Client: A phenylalanine on a helix stands out in this site, with polar and acidic side chains nearby. The target is a DUF1844 domain-containing protein from Candidatus Bathyarchaeota archaeon, possibly just one domain of it.

Its sequence is: MSDPSGQPVELLQLDIEEILQFFISVTSTKSVLYLGANLTADQEPNKDLEKARISIDTTRMLVETLKPLISKEEAKQLNEVVSNLQLAYVKEAD

My starting antibody Fv is: VH: QVQLQQWGAGLLKPSETLSLTCGVYGESFRGSRWSWVRQPPGKRLEWIGEIYHNGRTNYHPSLKSRVTISLDMSKNQFSLNLTSVTAADTAVYFCARLAVRNFFTLDPWGQGTLVTVSS VL: DIQMTQSPSFVSASVGDRVTITCRASQGINIFLAWYQQKPGKAPKLVIYATAMLHSGVPSRFSGSGSGTEFTLTISSLQPEDFATYYCQHYNGYPSFGQGTKLEIK

Predicted starting complex, target first:
């Protein structure tokens, strides 16, 4: 075998709170990209409002699931992330 | 915003115990991992270990026998003890939050404490 | 363990220059690479996470790219405040850092 790592995906070793936080990060990042943001100078825009809506809605559901498991301050910050994504969606859809 | 501020003695003799404390402001411990990292003069950053809100710890294998990280929930503080110090333990020590949301990165950091172990 | 090697170790550059710093992993790390900026006497600051994601408040002249084993940080037009040491970091159970790249004014 040329790859001795064979390690299982690190995500399966996380507690559920950490898995939820990771997925929130993934879906919120995809939301920004689907709203047309460029993260690097050489990246082409990938605007797709249907996928933006899906990823934003998914982010909201993940945040709602995570909130009882985290501090009130972190919950407030995540609610603001979702609200900002929703506002950005409305601006791009109009 | 989460802020970290750290304190502790910065000058030690060989064989003493390094003891540092990090205060966490604007957030409780739940939902994050709380870390200590050090940087010897002119060298790379070296992760020491971490503690969860439930008291679970993980330590770098090279330091595990000498390191204790602990949590004081009532004061919203976590601390580092490193026993039997030598000159090789001279470094700037930082506390930091491991942010899973930023894909397992350290953010924010404390201001740093230079710890010098005399020869 | 995964070894992170940064190149170059040292960059001498002028304000306005475009600078690229490279981080190479000894085995694949997918997109889980971050970049930190550290000035003398200060804590590191997160610049980029997940290879290409700008951390909040980081100027758009910073960009990142790569995947697998080779990653770059690019500063498109250097400013005086960008002269610092830059570290890459990966995660495989705990944070592990490259040896750093010092960016100095020419």
């Amino acid at each position: 075998m040329s790859d001795p790592s064979g390690q299982p995906v690190e995500l399966l070793q996380l507690d559920i709170e950490e898995i939820l936080q990771f997925f929130i990060s993934v879906t919120s990042t995809k939301s920004v990209l689907y709203l047309g943001a460029n993260l690097t100078a050489d990246q082409e825009p990938n605007k797709d409002l249907e996928k933006a809506r899906i990823s934003i809605d998914t982010t909201r559901m993940l945040v709602e699931t995570l909130k009882p498991l985290i501090s009130k301050e972190e919950a407030k910050q995540l609610n603001e992330v979702v609200s900002n994504l929703q506002l950005a969606y409305v601006k791009e859809a109009d | 915003q989460v802020q970290l501020q750290q304190w502790g003695a910065g000058l030690l003799k060989p064989s003493e115990t390094l003891s540092l404390t990090c205060g966490v402001y604007g957030e409780s411990f739940r939902g994050s991992r709380w870390s200590w990292v050090r940087q010897p003069p002119g060298k790379r950053l070296e992760w020491i270990g971490e503690i969860y809100h439930n008291g679970r710890t993980n330590y770098h294998p090279s330091l595990k026998s000498r390191v204790t990280i602990s949590l004081d929930m009532s004061k919203n503080q976590f601390s580092l003890n490193l026993t039997s110090v030598t000159a090789a333990d001279t470094a700037v020590y930082f506390c930091a939050r491991l942010a899973v949301r930023n894909f397992f990165t350290l953010d924010p950091w404390g201001q740093g404490t230079l710890v010098t172990v005399s020869s | 363990d995964i070894q992170m090697t940064q190149s170059p170790s040292f960059v001498s550059a002028s304000v306005g220059d475009r600078v690229t710093i490279t981080c190479r992993a000894s085995q694949g790390i997918n997109i889980f690479l971050a970049w930190y900026q550290q000035k003398p006497g200060k804590a590191p600051k997160l610049v980029i996470y997940a290879t290409a994601m700008l951390h909040s408040g980081v100027p758009s002249r910073f960009s990142g790219s790569g995947s697998g084993t080779e990653f770059t940080l690019t500063i498109s037009s250097l400013q005086p405040e960008d002269f610092a040491t830059y570290y890459c970091q990966h995660y495989n159970g705990y944070p592990s850092f490259g040896q750093g790249t010092k960016l100095e004014i020419k």

How do they meet?

Consultant: Every structure and binding outcome here is a computer prediction, with nothing measured. I number each chain sequentially and label antibody residues heavy or light; unlabelled residues are the target's.

Your phenylalanine is F22, contacted by heavy V100, heavy F103 and heavy F104 in CDR-H3. In CDR-H1, heavy R33 forms a salt bridge with E18, the heavy G31 backbone hydrogen-bonds to Q21, and heavy E27 lies near the similarly charged E74. Each mutant is built on, and compared with, the incumbent, our best design so far.

Client: What does heavy V100I + heavy R101L do?

Consultant: It ranks better and becomes the incumbent. Heavy I100 keeps the valine's contacts with E18, Q21 and F22. Heavy L101 gives up a backbone hydrogen bond to S25 but adds I24 to its packing against Q21 and L78. Leucine plausibly suits this greasy patch better than charged arginine, though either edit could be responsible.

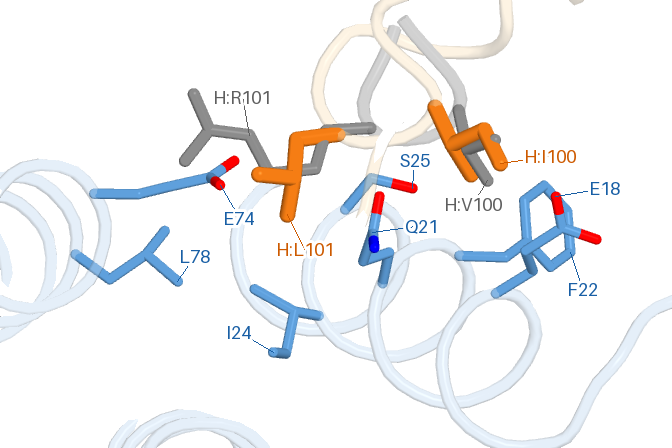
Heavy V100I + heavy R101L near target E18, Q21, F22, I24 and L78, with old side chains gray, new ones orange and target residues blue. Dashes in these pictures mark polar contacts in a single prediction; the text counts only contacts that most of the models share.

Client: And heavy F103S + light I31L?

Consultant: Predicted binding is weaker. Heavy S103 hydrogen-bonds to S25, but the ring's packing on S25 and V26 is gone. In CDR-L1, light L31 keeps L39 and adds L33. The pose shifts, and light A52 leaves L39. I suspect a small polar group cannot make up for the ring.

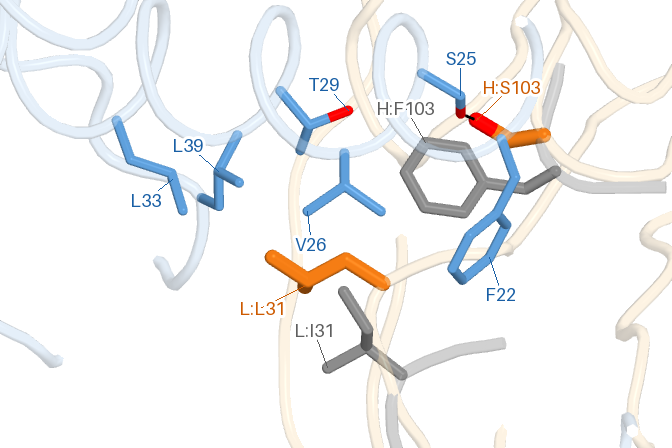
Heavy F103S + light I31L with target S25, V26, L33 and L39.

Client: How about heavy F104V + light F32W?

Consultant: That ranks lower. Heavy F104 lies against V9, L14 and F22, whereas valine finds no consistent contact. Light F32 packs against P8 and F22, whereas tryptophan only grazes V26. Both edits uncover F22, which probably outweighs new backbone hydrogen bonds to S25.

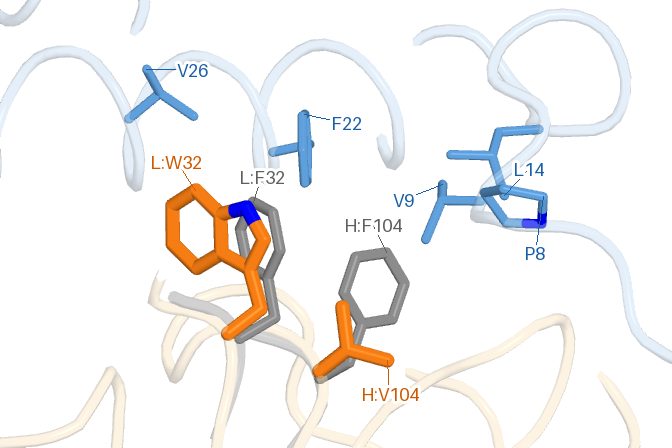
Heavy F104V + light F32W with target P8, V9, L14, F22 and V26.

Client: What happens with heavy R33N + heavy R97Y?

Consultant: It is predicted to impair binding severely, and no reliable pose emerges. In the incumbent, heavy R33 pairs with E18, while heavy R97 in CDR-H3 just brushes E74. Removing positive charges that face acidic residues is a likely cause, but I cannot separate the edits.

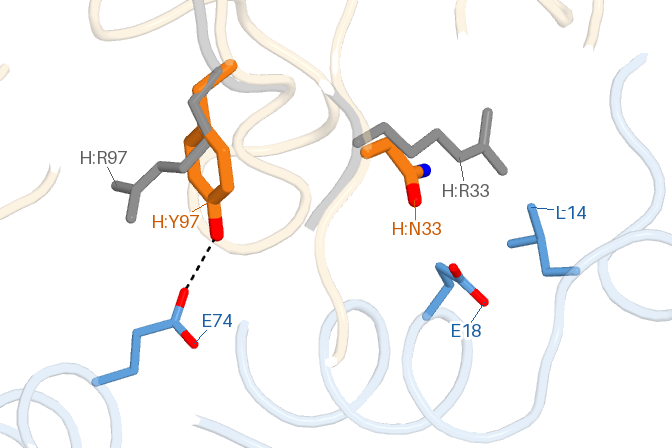
Heavy R33N + heavy R97Y with target L14, E18 and E74.

Client: What about heavy F103L + light A50Y?

Consultant: This ranks far worse, with no trustworthy placement on the target. Leucine may cover S25 and V26 less well than the flat ring. Alternatively, tyrosine may crowd CDR-L2, where light A50 only skims L39.

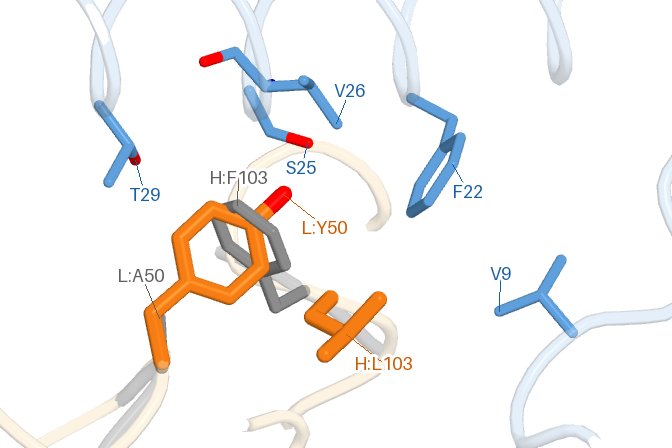
Heavy F103L + light A50Y laid onto the earlier design's pose, with target F22, S25, V26 and T29.

Client: How does light G28R + light I31L fare?

Consultant: It is expected to hurt. Light G28 in CDR-L1 has a faint contact with G6, and arginine finds no lasting partner. Light L31 only grazes L39, where isoleucine packs properly, so the change in branching may loosen the fit.

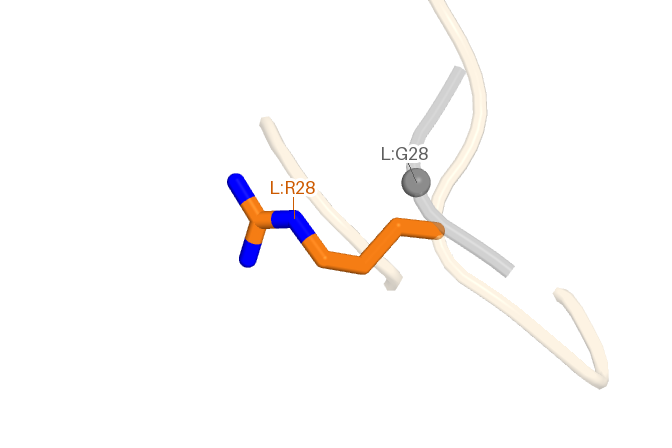
Light G28R with the old binder laid onto the new pose, and no target residue close enough to draw.

Client: And light G28R + light F32S?

Consultant: The pair ranks worse. The arginine again goes unpartnered, and serine loses the ring's contacts with P8 and F22. Lost nonpolar packing is a reasonable explanation, though light G28R may carry its own cost.

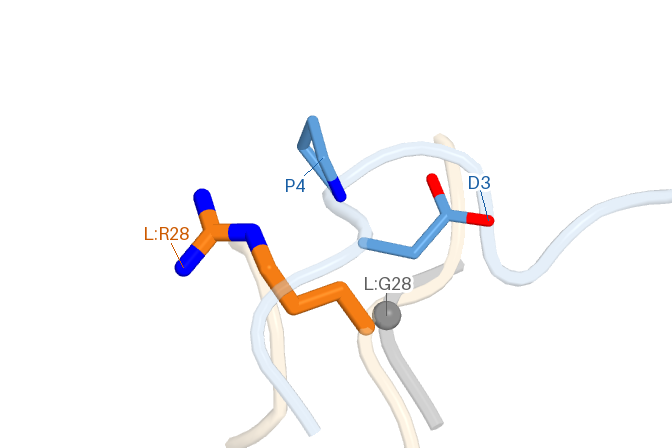
Light G28R with the old binder laid onto the new pose, and target D3 and P4.

Client: What comes of heavy Y52R + heavy F103Y?

Consultant: Predicted binding is stronger, making this the incumbent. In CDR-H2, heavy Y52 scarcely reaches E18, but arginine forms salt bridges with D15 and E18. Heavy Y103 retains the packing on S25 and V26 and adds hydrogen bonds to T29 and the S25 backbone. Heavy R30 also settles against L69. Both edits add suitable polar partners, so both may contribute.

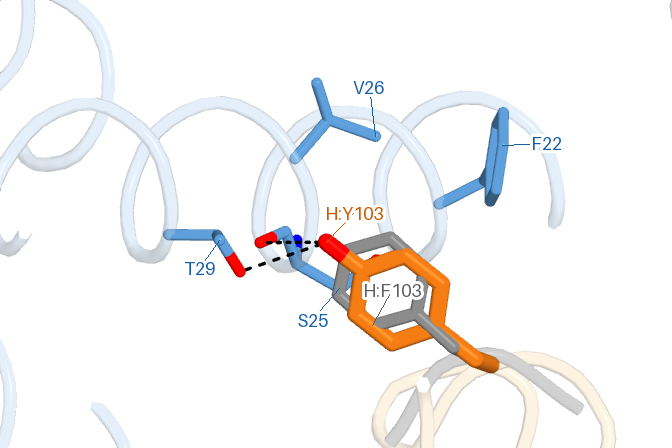
Heavy F103Y with target F22, S25, V26 and T29.

Client: What of heavy R52S + heavy F104Y?

Consultant: It ranks much lower. Serine loses the salt bridges to D15 and E18. Heavy Y104 keeps F22 but loses V9 and L14, perhaps because a hydroxyl is unwelcome among nonpolar side chains. The pose moves, taking heavy Y103 off V26 and light F32 off F22.

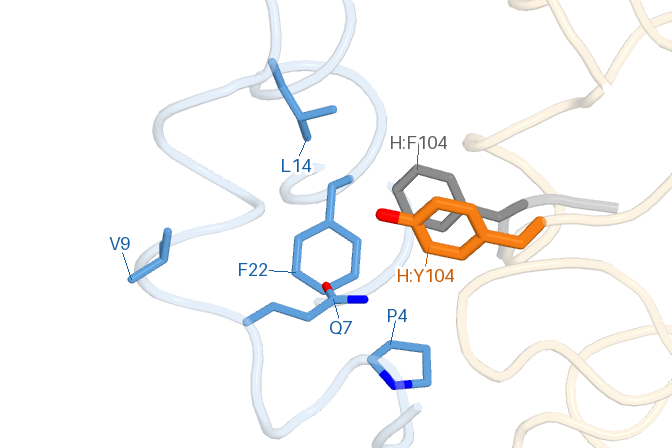
Heavy F104Y with target V9, L14 and F22.

Client: And heavy G26K + heavy F104L?

Consultant: Predicted binding is far weaker. Heavy G26 in CDR-H1 brushes E73, yet lysine makes no stable contact despite its opposite charge. Heavy L104 loses L14 and only grazes V9 and F22. The antibody shifts, breaking salt bridges from heavy R52 to E18 and heavy R56 to D15. Hydrophobicity alone seems insufficient to replace that ring.

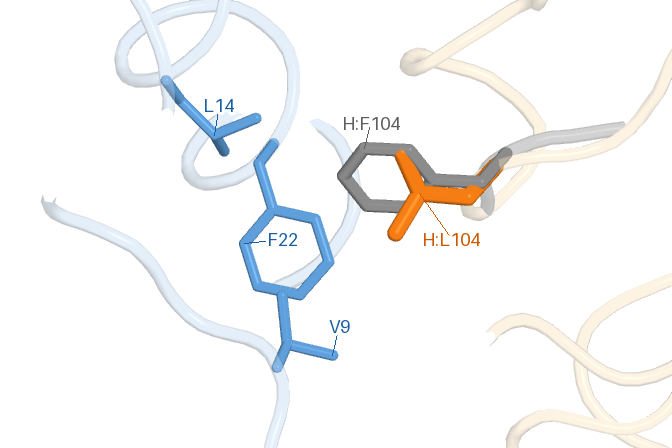
Heavy F104L with target V9, L14 and F22.

Client: How about heavy I100K + heavy Y103V?

Consultant: That is expected to hurt badly, and the pose is too uncertain to read. Lysine might seem a match for E18, but heavy I100 also packs against Q21 and F22, where a charge could be costly to bury. Valine lacks both the ring and the hydroxyl that heavy Y103 offers S25, V26 and T29.

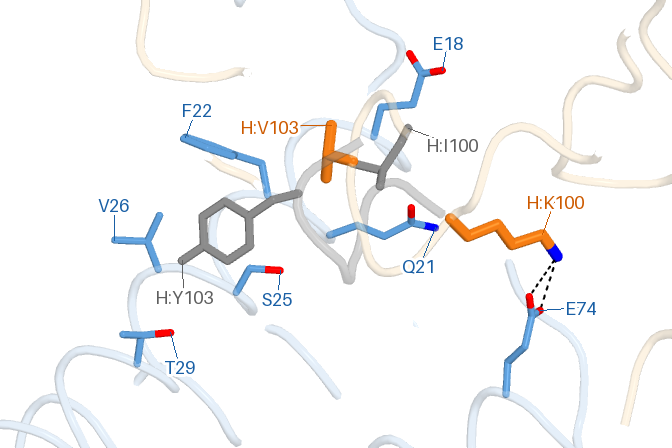
Heavy I100K + heavy Y103V with target E18, Q21, F22, S25, V26 and T29.

Client: What does heavy E27Y + heavy R52Q give?

Consultant: It ranks about level, so the incumbent stays. Heavy Y27 keeps contact with E74 without the like charge, but loses S71. Heavy Q52 trades the salt bridges for a hydrogen bond to D15. A gain may offset a loss, or a neutral donor may serve well enough beside D15.

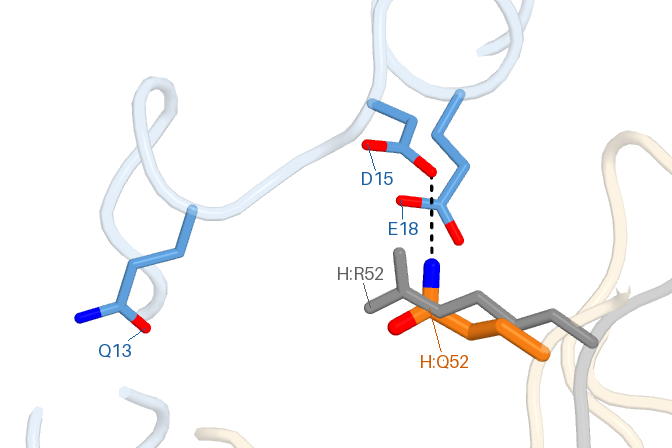
Heavy R52Q with target Q13, D15 and E18.

Client: And heavy R52Y + light G28A?

Consultant: This ranks far lower. The restored tyrosine makes only glancing contact with D15 and E18, and light A28 still just brushes G6. Tyrosine, like serine, fails to bond with D15 as arginine and glutamine do, which may explain the drop. Losing glycine's flexibility could also matter.

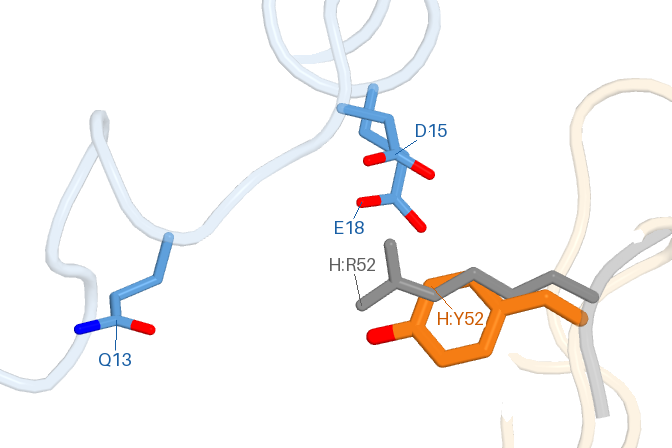
Heavy R52Y with target Q13, D15 and E18.

Client: What about heavy I100H + heavy Y103Q?

Consultant: It is predicted to impair binding greatly. Heavy H100 keeps E18 and Q21 but loses F22. Heavy Q103 still hydrogen-bonds to S25 and T29 but no longer covers V26, and the pose shifts. I infer that hydrogen bonds here cannot substitute for nonpolar packing.

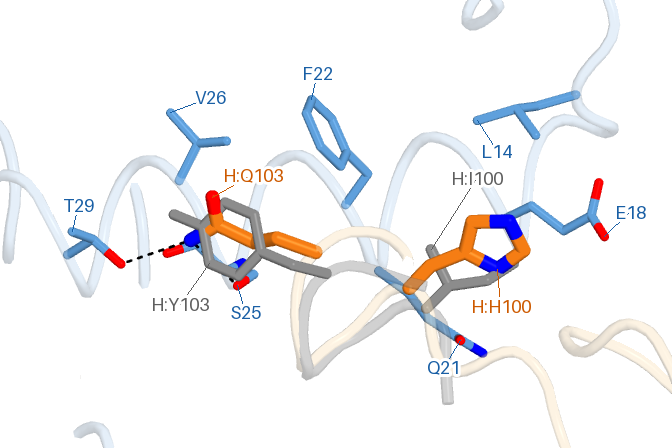
Heavy I100H + heavy Y103Q with target E18, Q21, F22, S25, V26 and T29.

Client: How does light N30D + light F32E do?

Consultant: It ranks worse. Neither light N30 nor its replacement holds a target contact. Light E32 hardly reaches F22, where the phenylalanine packs, and the antibody moves, with heavy R30 leaving L69. A carboxylate is a poor partner for that ring, and extra negative charge may not suit this acidic target.

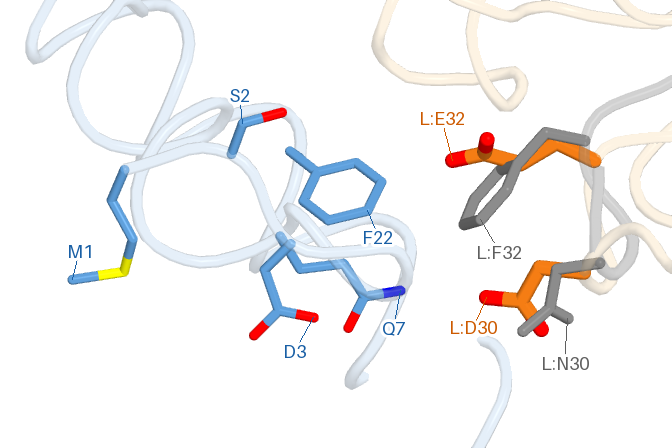
Light N30D + light F32E with target D3, Q7 and F22.

Client: And heavy G26E + light T51H?

Consultant: Predicted binding is essentially unchanged, and neither edit is kept. Heavy E26 brushes E73, as glycine does. In CDR-L2, light H51 swaps a faint contact with T40 for one with L39. Both seem too peripheral to matter much.

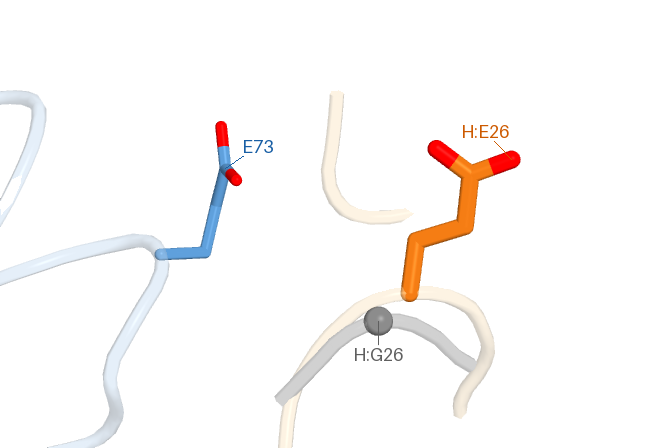
Heavy G26E with target E73.

Client: What happens with heavy L101V + heavy F104H?

Consultant: The mutant ranks far worse and yields no dependable pose. Valine may be too short to span Q21, I24 and L78 as leucine does. Histidine is smaller and more polar than the phenylalanine that covers V9, L14 and F22. Either could be the cause.

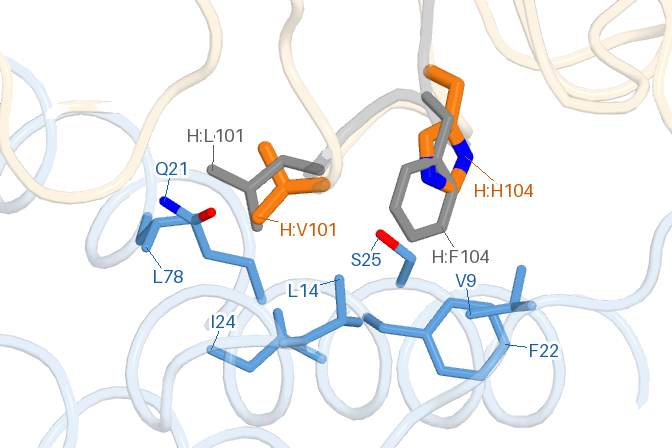
Heavy L101V + heavy F104H with target V9, L14, Q21, F22, I24 and L78.

Client: And heavy E27Q + light M53I?

Consultant: This is predicted to improve binding and becomes the incumbent. Heavy Q27 replaces a like-charge encounter with a hydrogen bond to E74, while losing S71. Light I53 in CDR-L2 packs against L39, as methionine does. Heavy F104, light F32 and light Y91 gain packing on P8, though heavy R56 loses its salt bridge to D15. The amide offers the clearer explanation, but neither edit appears alone.

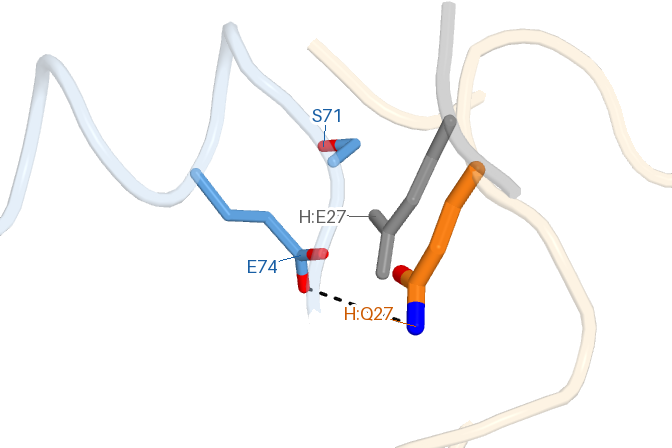
Heavy E27Q with target S71 and E74.

Client: Which design comes out best overall?

Consultant: The one carrying heavy E27Q + heavy Y52R + heavy V100I + heavy R101L + heavy F103Y + light M53I. It ranks far above the start, with moderate confidence in its predicted interface.

Its sequence is: VH: QVQLQQWGAGLLKPSETLSLTCGVYGQSFRGSRWSWVRQPPGKRLEWIGEIRHNGRTNYHPSLKSRVTISLDMSKNQFSLNLTSVTAADTAVYFCARLAILNYFTLDPWGQGTLVTVSS VL: DIQMTQSPSFVSASVGDRVTITCRASQGINIFLAWYQQKPGKAPKLVIYATAILHSGVPSRFSGSGSGTEFTLTISSLQPEDFATYYCQHYNGYPSFGQGTKLEIK

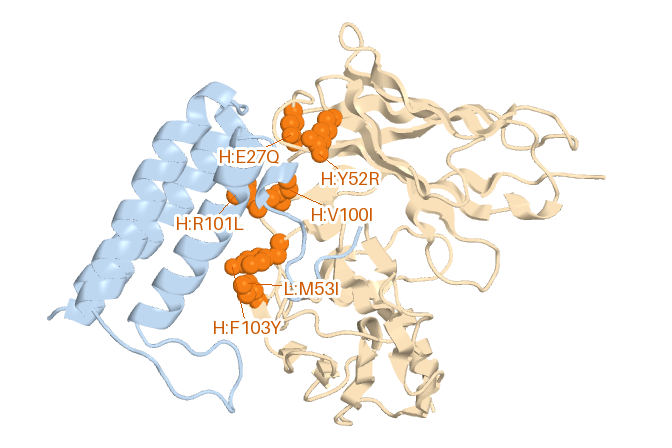
The final complex, with the target pale blue, the binder pale orange and side chains that differ from the start as orange spheres.

Client: So what does this target want from a binder?

Consultant: The predictions favor nonpolar cover around F22, with polar partners for the surrounding acids. Because the edits come in pairs, each preference is an inference.

At the core, they favor heavy I100 against E18, Q21 and F22, and heavy L101 reaching I24 and L78. Heavy Y103 supplies a ring for F22, S25 and V26 and a hydroxyl for T29. Heavy F104 covers P8, V9, L14 and F22, with light F32 alongside.

Around that core, they favor heavy R33 at E18, a long donor such as heavy R52 at D15, and neutral heavy Q27 beside heavy R97 at E74. Light I31 and light I53 offer suitable nonpolar side chains for L39.

They argue against replacing heavy F104 or light F32, removing the ring of heavy Y103, or putting a polar side chain in place of heavy I100. They also disfavor leaving E18 or D15 unpartnered, facing E74 with another acid, and adding positive charges at the rim that find nothing to pair with.